Reshaping a minibinder against an HxlR-type helix-turn-helix protein

The surface this binder covers is mostly helical. On one stretch, acidic side chains lie beside an exposed phenylalanine and leucine, while a neighboring patch presents a tryptophan and a methionine. It belongs to an HTH hxlR-type domain-containing protein from Bacteroidota, and its partner is a helical minibinder of 65 residues. Every structure and outcome here reflects a computed view of the interface rather than a laboratory measurement.

Target sequence: MRKTNSTNSLNEQVLAAHCGVTFAMTLLTGRWKINVLWMLKNGVNRYGQLKNKIAGISEKMLTERLRELEAEGLVIRKDLQTIPPHVEYELSEAGRLLAPILDQLSDWGDEVRFLVPAQSTN

Starting binder: NEEDERAVREAIREIRKVIDAYRNGEISEEEYGRSMRTLLRKFQRELTPKAYFETKMQMRALLAQ

The predicted pose of the binder on its target:
Amino acid sequence: MRKTNSTNSLNEQVLAAHCGVTFAMTLLTGRWKINVLWMLKNGVNRYGQLKNKIAGISEKMLTERLRELEAEGLVIRKDLQTIPPHVEYELSEAGRLLAPILDQLSDWGDEVRFLVPAQSTN
Amino acid sequence: NEEDERAVREAIREIRKVIDAYRNGEISEEEYGRSMRTLLRKFQRELTPKAYFETKMQMRALLAQ
């Protein structure tokens, strides 16, 4: 929060907090980020599994996305402290509140992909 | 479970049939889109959440071929 004892600053804070969609987009925007959340919601919870299931994601990108999601409080990293090492990722409480929304977004996306011309990537 | 696995296999068979018909020129792009959307709505209604997720993952692989 910026230094905010002016009436204008307080009004901006109220307006920003008023638009939940704008806040949600600050958390969800970023290549692969929502894909990671979707996979975690569906039980794909280890680094190697995520790397394999998310087509085209690099190790660098997956690592960065997981760090961001953890820092934002949507994902929890669990080091199970075994030999060999076993780390799992899971949705936090805030992340779990997103789960039904991710289901709807996935369904919407799969439906609209068959309403618009086929998209190809080169 | 075996029931989910069987349901996924059947759902994928239906999806593949539509994809093949479109790729072979047997149905129009509009018919293709409508058929695929109809199947996805059916699967969302009829499959368990686990089977539905797996069906969509396998569908994506078919679309990429």
């Amino acid at each position: 929060m910026r230094k905010t004892n002016s009436t204008n600053s307080l009004n901006e804070q109220v307006l920003a907090a008023h638009c939940g969609v704008t806040f949600a987009m600050t958390l969800l925007t970023g290549r692969w980020k929502i894909n990671v959340l979707w996979m975690l919601k569906n039980g794909v919870n280890r680094y190697g599994q995520l790397k394999n299931k998310i087509a085209g994601i690099s190790e660098k990108m997956l690592t960065e996305r997981l760090r961001e999601l953890e820092a934002e409080g949507l994902v929890i990293r669990k080091d199970l402290q075994t030999i060999p090492p076993h780390v799992e990722y899971e949705l936090s409480e805030a992340g779990r509140l997103l789960a039904p929304i991710l289901d709807q977004l996935s369904d919407w996306g799969d439906e609209v992909r068959f309403l618009v011309p086929a998209q190809s990537t080169n | 479970n075996e029931e989910d696995e069987r349901a996924v296999r059947e759902a994928i068979r239906e999806i593949r049939k539509v994809i093949d018909a479109y790729r072979n020129g047997e149905i129009s792009e509009e018919e293709y889109g409508r058929s695929m959307r109809t199947l996805l709505r059916k699967f969302q209604r009829e499959l368990t959440p686990k089977a539905y997720f797996e069906t969509k993952m396998q569908m994506r692989a078919l679309l990429a071929q």

At the start, the binder's second and third helices face the target. Binder residues Y32, M36, R37, L40, M59 and L63 gather around the target's F114. The binder's R41, Q44, Y52 and K56 make polar contacts along the acidic stretch formed by target D107, D110 and E111, and its F53 and M57 cover the patch around target M39. Each candidate makes one substitution in the running best and is compared with it.

The first candidate carries E29A, in helix 2, and predicted binding is stronger. The glutamate only grazes the target's V116, P117 and A118, whereas the alanine rests against target F114 and L115. A small nonpolar side chain plausibly suits these greasy neighbors better than a charged one. The binder also shifts, bringing its Y22 onto target F114 and taking its M36 and R37 off that ring, so the gain may not be purely local. E29A is carried forward.

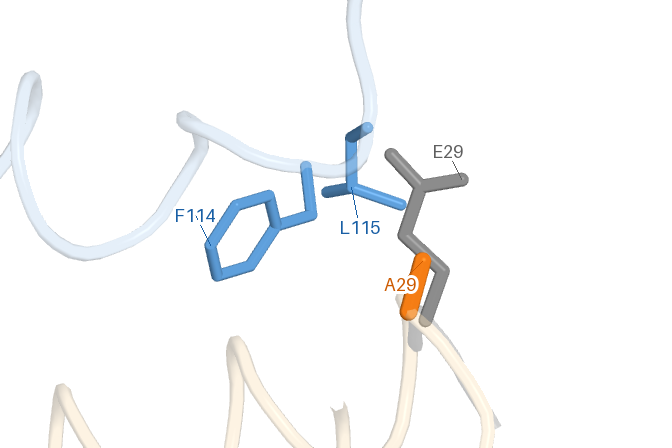
E29A near target F114 and L115, with the old binder laid onto the new pose, the old side chain in gray, the new one in orange and target residues in blue. Throughout, dashed lines are the polar contacts of just the one model drawn; only those that persist from model to model count as bonds in the text.

With R60Y, in helix 3, the modelled interaction gets stronger. In the running best, the arginine merely brushes target M39, K53 and A55. The tyrosine lies against target W38, D110 and R113 and forms a hydrogen bond with D110. A neutral ring with a hydroxyl probably fits beside the target's R113 more comfortably than another positive charge does. The pose moves again: binder M36 and R37 regain contact with target F114, while Y22 and A29 leave it. R60Y joins the running best.

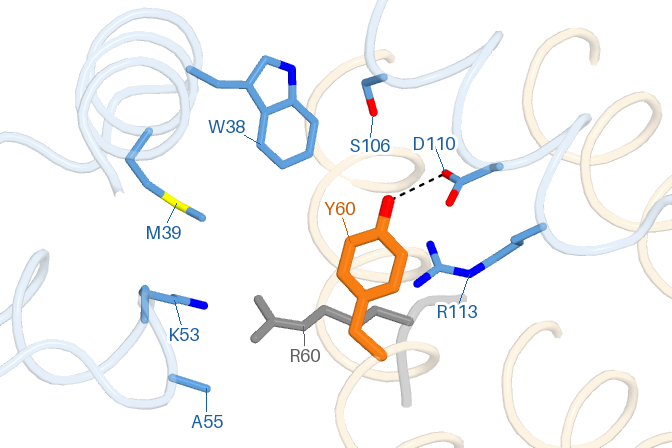
R60Y among target residues including W38, M39, D110 and R113.

G33R, in helix 2, leaves predicted binding about the same. The glycine hardly reaches target F114, and the arginine extends to target E111 and L115. As the binder shifts, its Y22 and A29 meet F114 while its M36 and R37 lose their hold on it. This looks like an even trade of contacts, and the running best keeps its glycine.

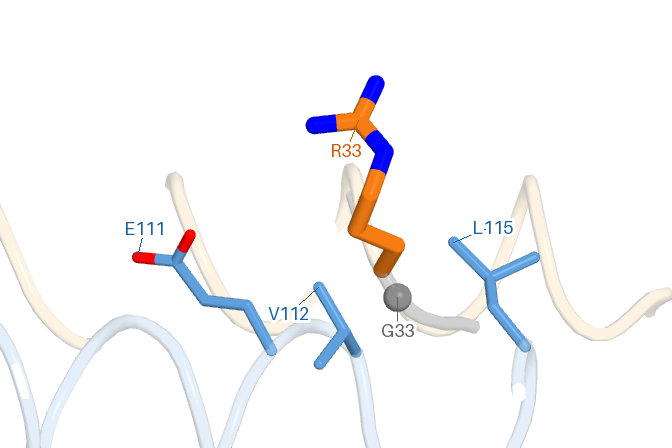
G33R with target E111, V112 and L115, the old binder laid onto the new pose.

The candidate with K56Y, in helix 3, underperforms in silico by a wide margin. The lysine forms a hydrogen bond with target S106 and salt bridges with target D107 and D110. With tyrosine, the binder cannot be placed reliably, so its new contacts are unknown. A likely explanation is that a bulky neutral ring cannot stand in for a positive charge between aspartates. K56 stays.

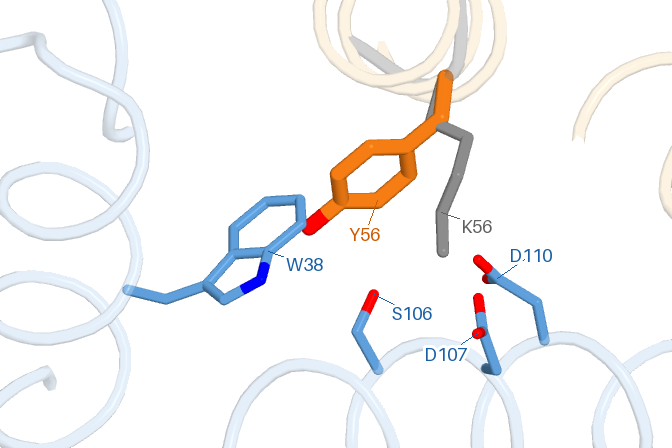
K56Y laid onto the earlier design's pose, with target W38, S106, D107 and D110.

K50H, also in helix 3, makes no appreciable difference to the modelled interaction. Neither lysine nor histidine keeps up a contact with the target, so there seems to be little to gain or lose. The running best is unchanged.

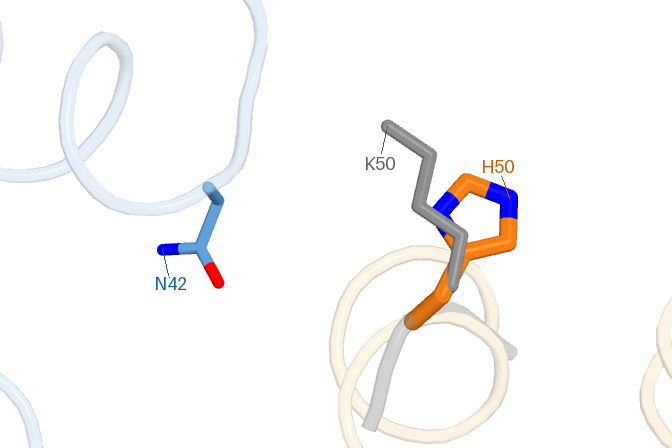
K50H with target N42.

Back in helix 2, Q44K outperforms the running best in silico. The glutamine's hydrogen bond to target D107 becomes a salt bridge from the lysine. The partner is the same, but it now meets a full positive charge, which should suit such an acidic stretch. Binder L63 gives up a contact with target R113, apparently an affordable loss. The running best now holds E29A, R60Y and Q44K.

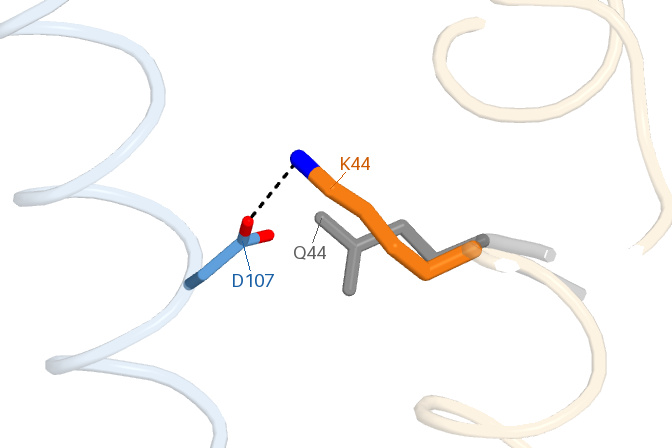
Q44K with target D107.

Y52S, in helix 3, makes predicted binding much weaker. The tyrosine forms a hydrogen bond with target D107, while the serine finds no lasting partner. Both carry a hydroxyl, which suggests that reach matters: tyrosine holds its hydroxyl at the far end of a rigid ring, and serine keeps it near the backbone. The substitution is dropped.

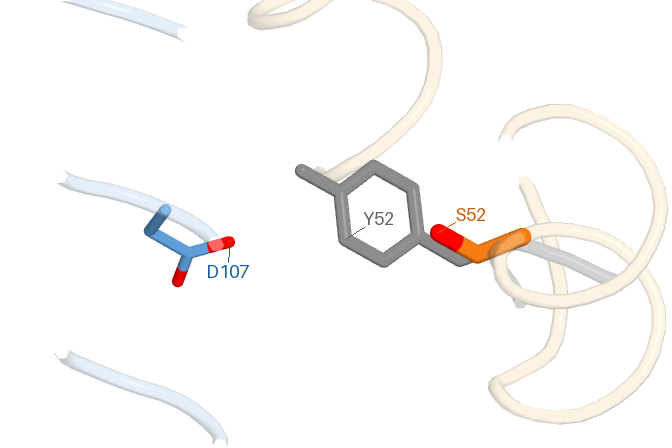
Y52S with target D107.

K17E reverses a charge in helix 1, and the candidate performs about as well in silico as the running best. The position has no persistent contact with the target in either form, which fits the lack of effect. K17 is retained.

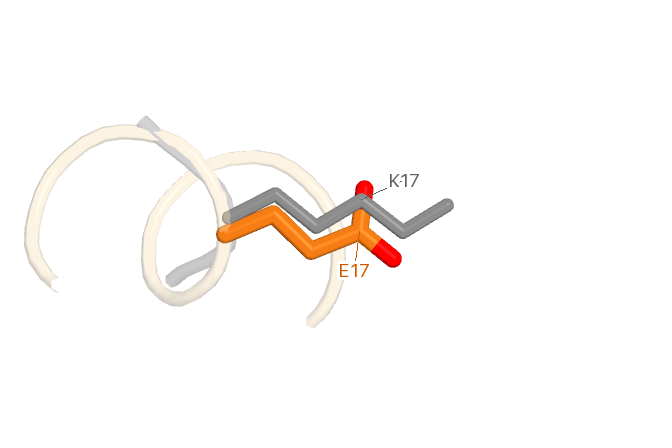
K17E, with no target residue close enough to be drawn.

Y60R returns the original arginine to helix 3, and the modelled interaction gets far weaker. The tyrosine's packing and hydrogen bond with target D110 disappear, and the arginine settles on nothing in their place. Elsewhere, binder K56 gains packing against D110 and binder M57 loses touch with target K53. The result agrees with the earlier swap in the opposite direction, and it suggests that a nearby acid is not enough to make a positive charge useful. Y60 remains.

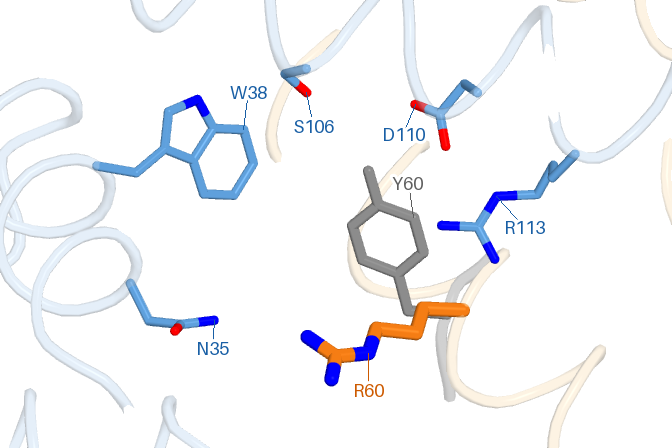
Y60R with target N35, W38, S106, D110 and R113.

With G33I, in helix 2, predicted binding is much weaker. The isoleucine presses against target F114, which the glycine only skims, but binder M59 and L63 both lose contact with that ring. Size alone is an unlikely cause, since arginine is tolerated here. Perhaps isoleucine, which branches close to the backbone, crowds F114 where a flexible arginine can bend away. The glycine is kept.

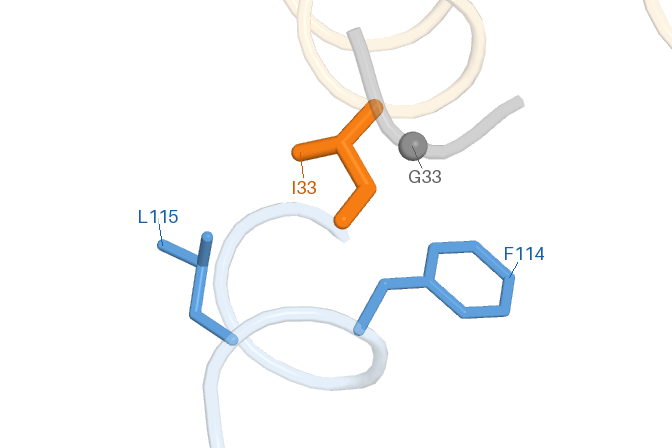
G33I with target F114 and L115.

L40S, further along helix 2, underperforms heavily in silico. The leucine sits against target F114, and the small polar serine has no stable contact at all. Binder M59 and L63 again come away from F114, and a new contact between binder K56 and target W38 does not make up the difference. The side chains around F114 appear to work as a group, so that removing one unsettles others. L40 stays in place.

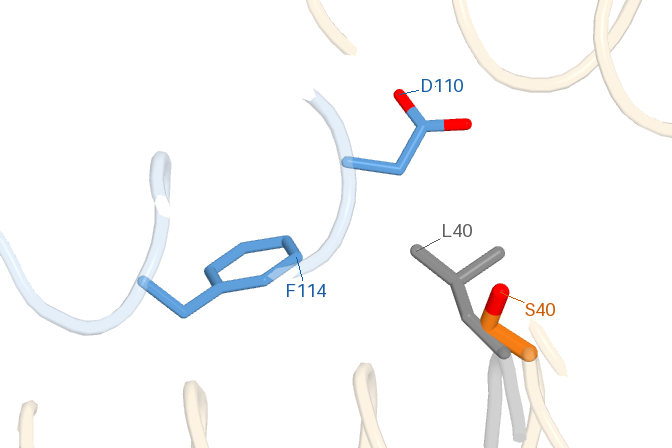
L40S with target D110 and F114.

At the binder's amino terminus, N1S leaves the modelled interaction essentially level. This loop residue does not engage the target as either asparagine or serine, and the substitution is not carried forward.

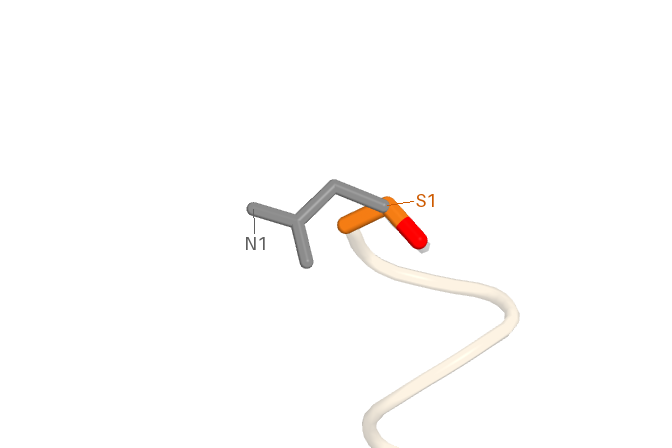
N1S, with no target residue near enough to be drawn.

R13E reverses another charge in helix 1, and predicted binding holds steady. As at binder position 17, neither the old nor the new side chain has a regular partner on the target. The running best keeps R13.

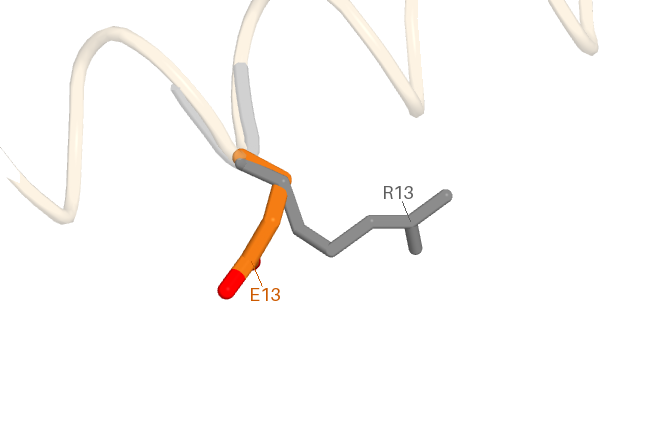
R13E, with no target residue within drawing range.

F53R, in helix 3, sharply weakens the modelled interaction. The binder's phenylalanine lies across target W38, M39, N42 and V44, whereas the arginine makes only glancing contact with N42. Its neighbors suffer too: binder E54 loses its salt bridge to target K53, and binder M57 parts from target M39 and K53. A flexible charged chain is presumably a poor cover for this largely nonpolar patch. The candidate is set aside.

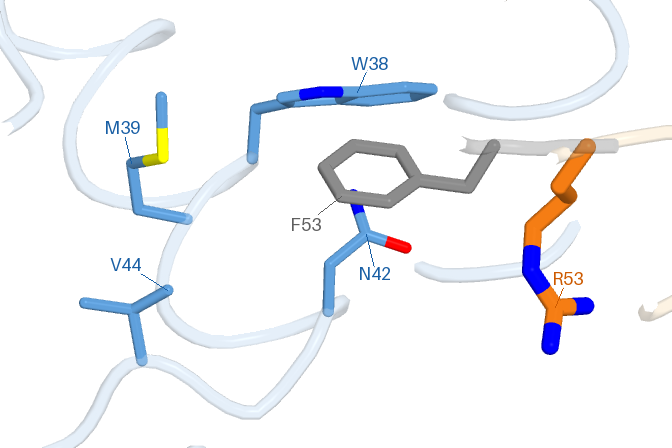
F53R with target W38, M39, N42 and V44.

Predicted binding is far weaker with K56T, in helix 3. The lysine's links to target S106, D107 and D110 dwindle to a faint touch between threonine and D110, and binder Y52 loses its hydrogen bond to D107. Since a small neutral residue and a large one both fare poorly here, the important feature is probably a positive charge on a long, slim chain. The lysine is retained.

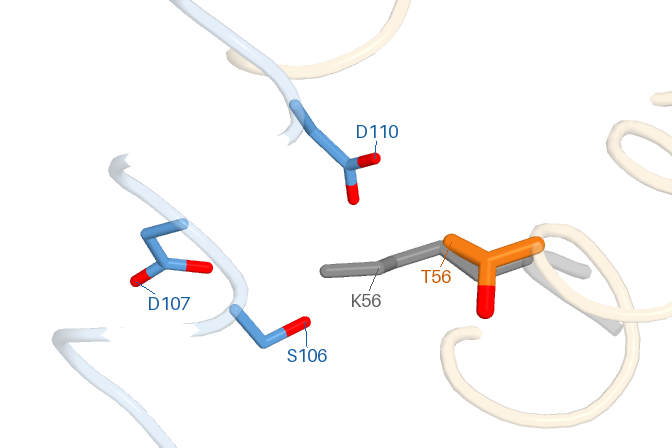
K56T with target S106, D107 and D110.

The candidate with F53H, in the same helix, greatly underperforms in silico. Of the phenylalanine's partners on the target, histidine keeps N42 but misses W38, M39 and V44. Binder E54 and M57 lose the same contacts as they do with F53R. A ring alone does not seem sufficient, and the two results together point to a need for a broad hydrophobic face. F53 stays.

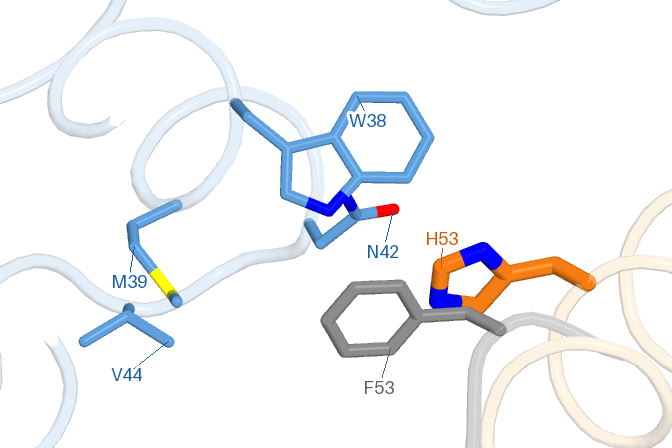
F53H with target W38, M39, N42 and V44.

K56Y comes up again in helix 3, now in a binder that carries Q44K, and the modelled interaction again gets much weaker. In place of the lysine's bonds to target S106, D107 and D110, there is no trustworthy arrangement to inspect. Binder K44 also pairs with D107 in the running best, but it apparently cannot cover for the loss of K56. The running best stands.

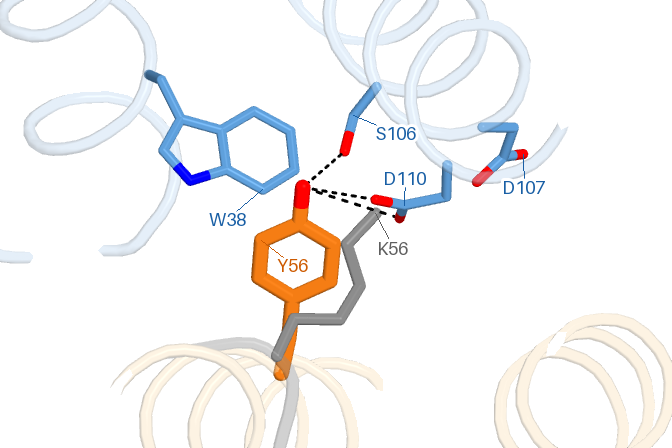
K56Y with target W38, S106, D107 and D110, the variant laid onto the earlier design's pose.

The best design overall combines E29A, Q44K and R60Y. Its predicted binding is far stronger than that of the starting binder, and its interface is modelled with confidence.

Final binder: NEEDERAVREAIREIRKVIDAYRNGEISAEEYGRSMRTLLRKFKRELTPKAYFETKMQMYALLAQ

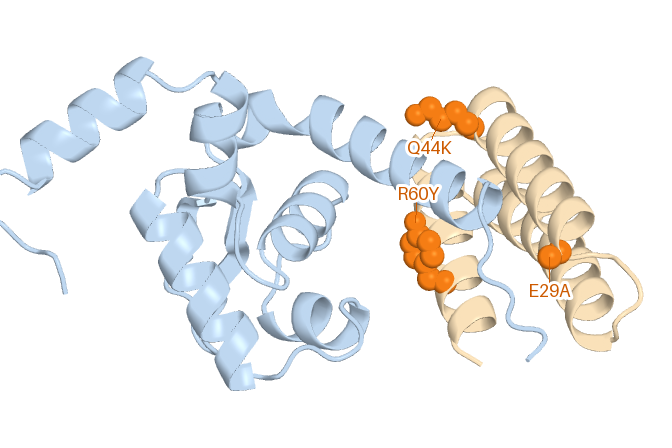
The whole final complex, with the target in pale blue, the binder in pale orange and the side chains that differ from the start as orange spheres.

The predictions favor a binder that surrounds the target's F114 with hydrophobic packing. Binder Y32, M36, R37, L40, M59 and L63 supply it, although only L40 is tested directly, and there leucine does far better than serine. Nearby, alanine is preferred to glutamate at binder position 29. Glycine is enough at position 33, where arginine adds nothing and isoleucine is best avoided. On the target's W38 and M39 patch, the predictions favor a large nonpolar ring at binder position 53, supported by M57, over a charged chain or a more polar ring.

Along the target's acidic stretch, the favored side chains combine suitable chemistry with enough reach: lysines at binder positions 44 and 56 for salt bridges, and tyrosines at 52 and 60 for hydrogen bonds to target D107 and D110, respectively. Shortening Y52, replacing K56 with a neutral residue or restoring arginine at 60 carries a large predicted cost. The substitutions tried at binder positions 1, 13, 17 and 50 scarcely affect predicted binding, which appears to rest on the target-facing sides of helices 2 and 3.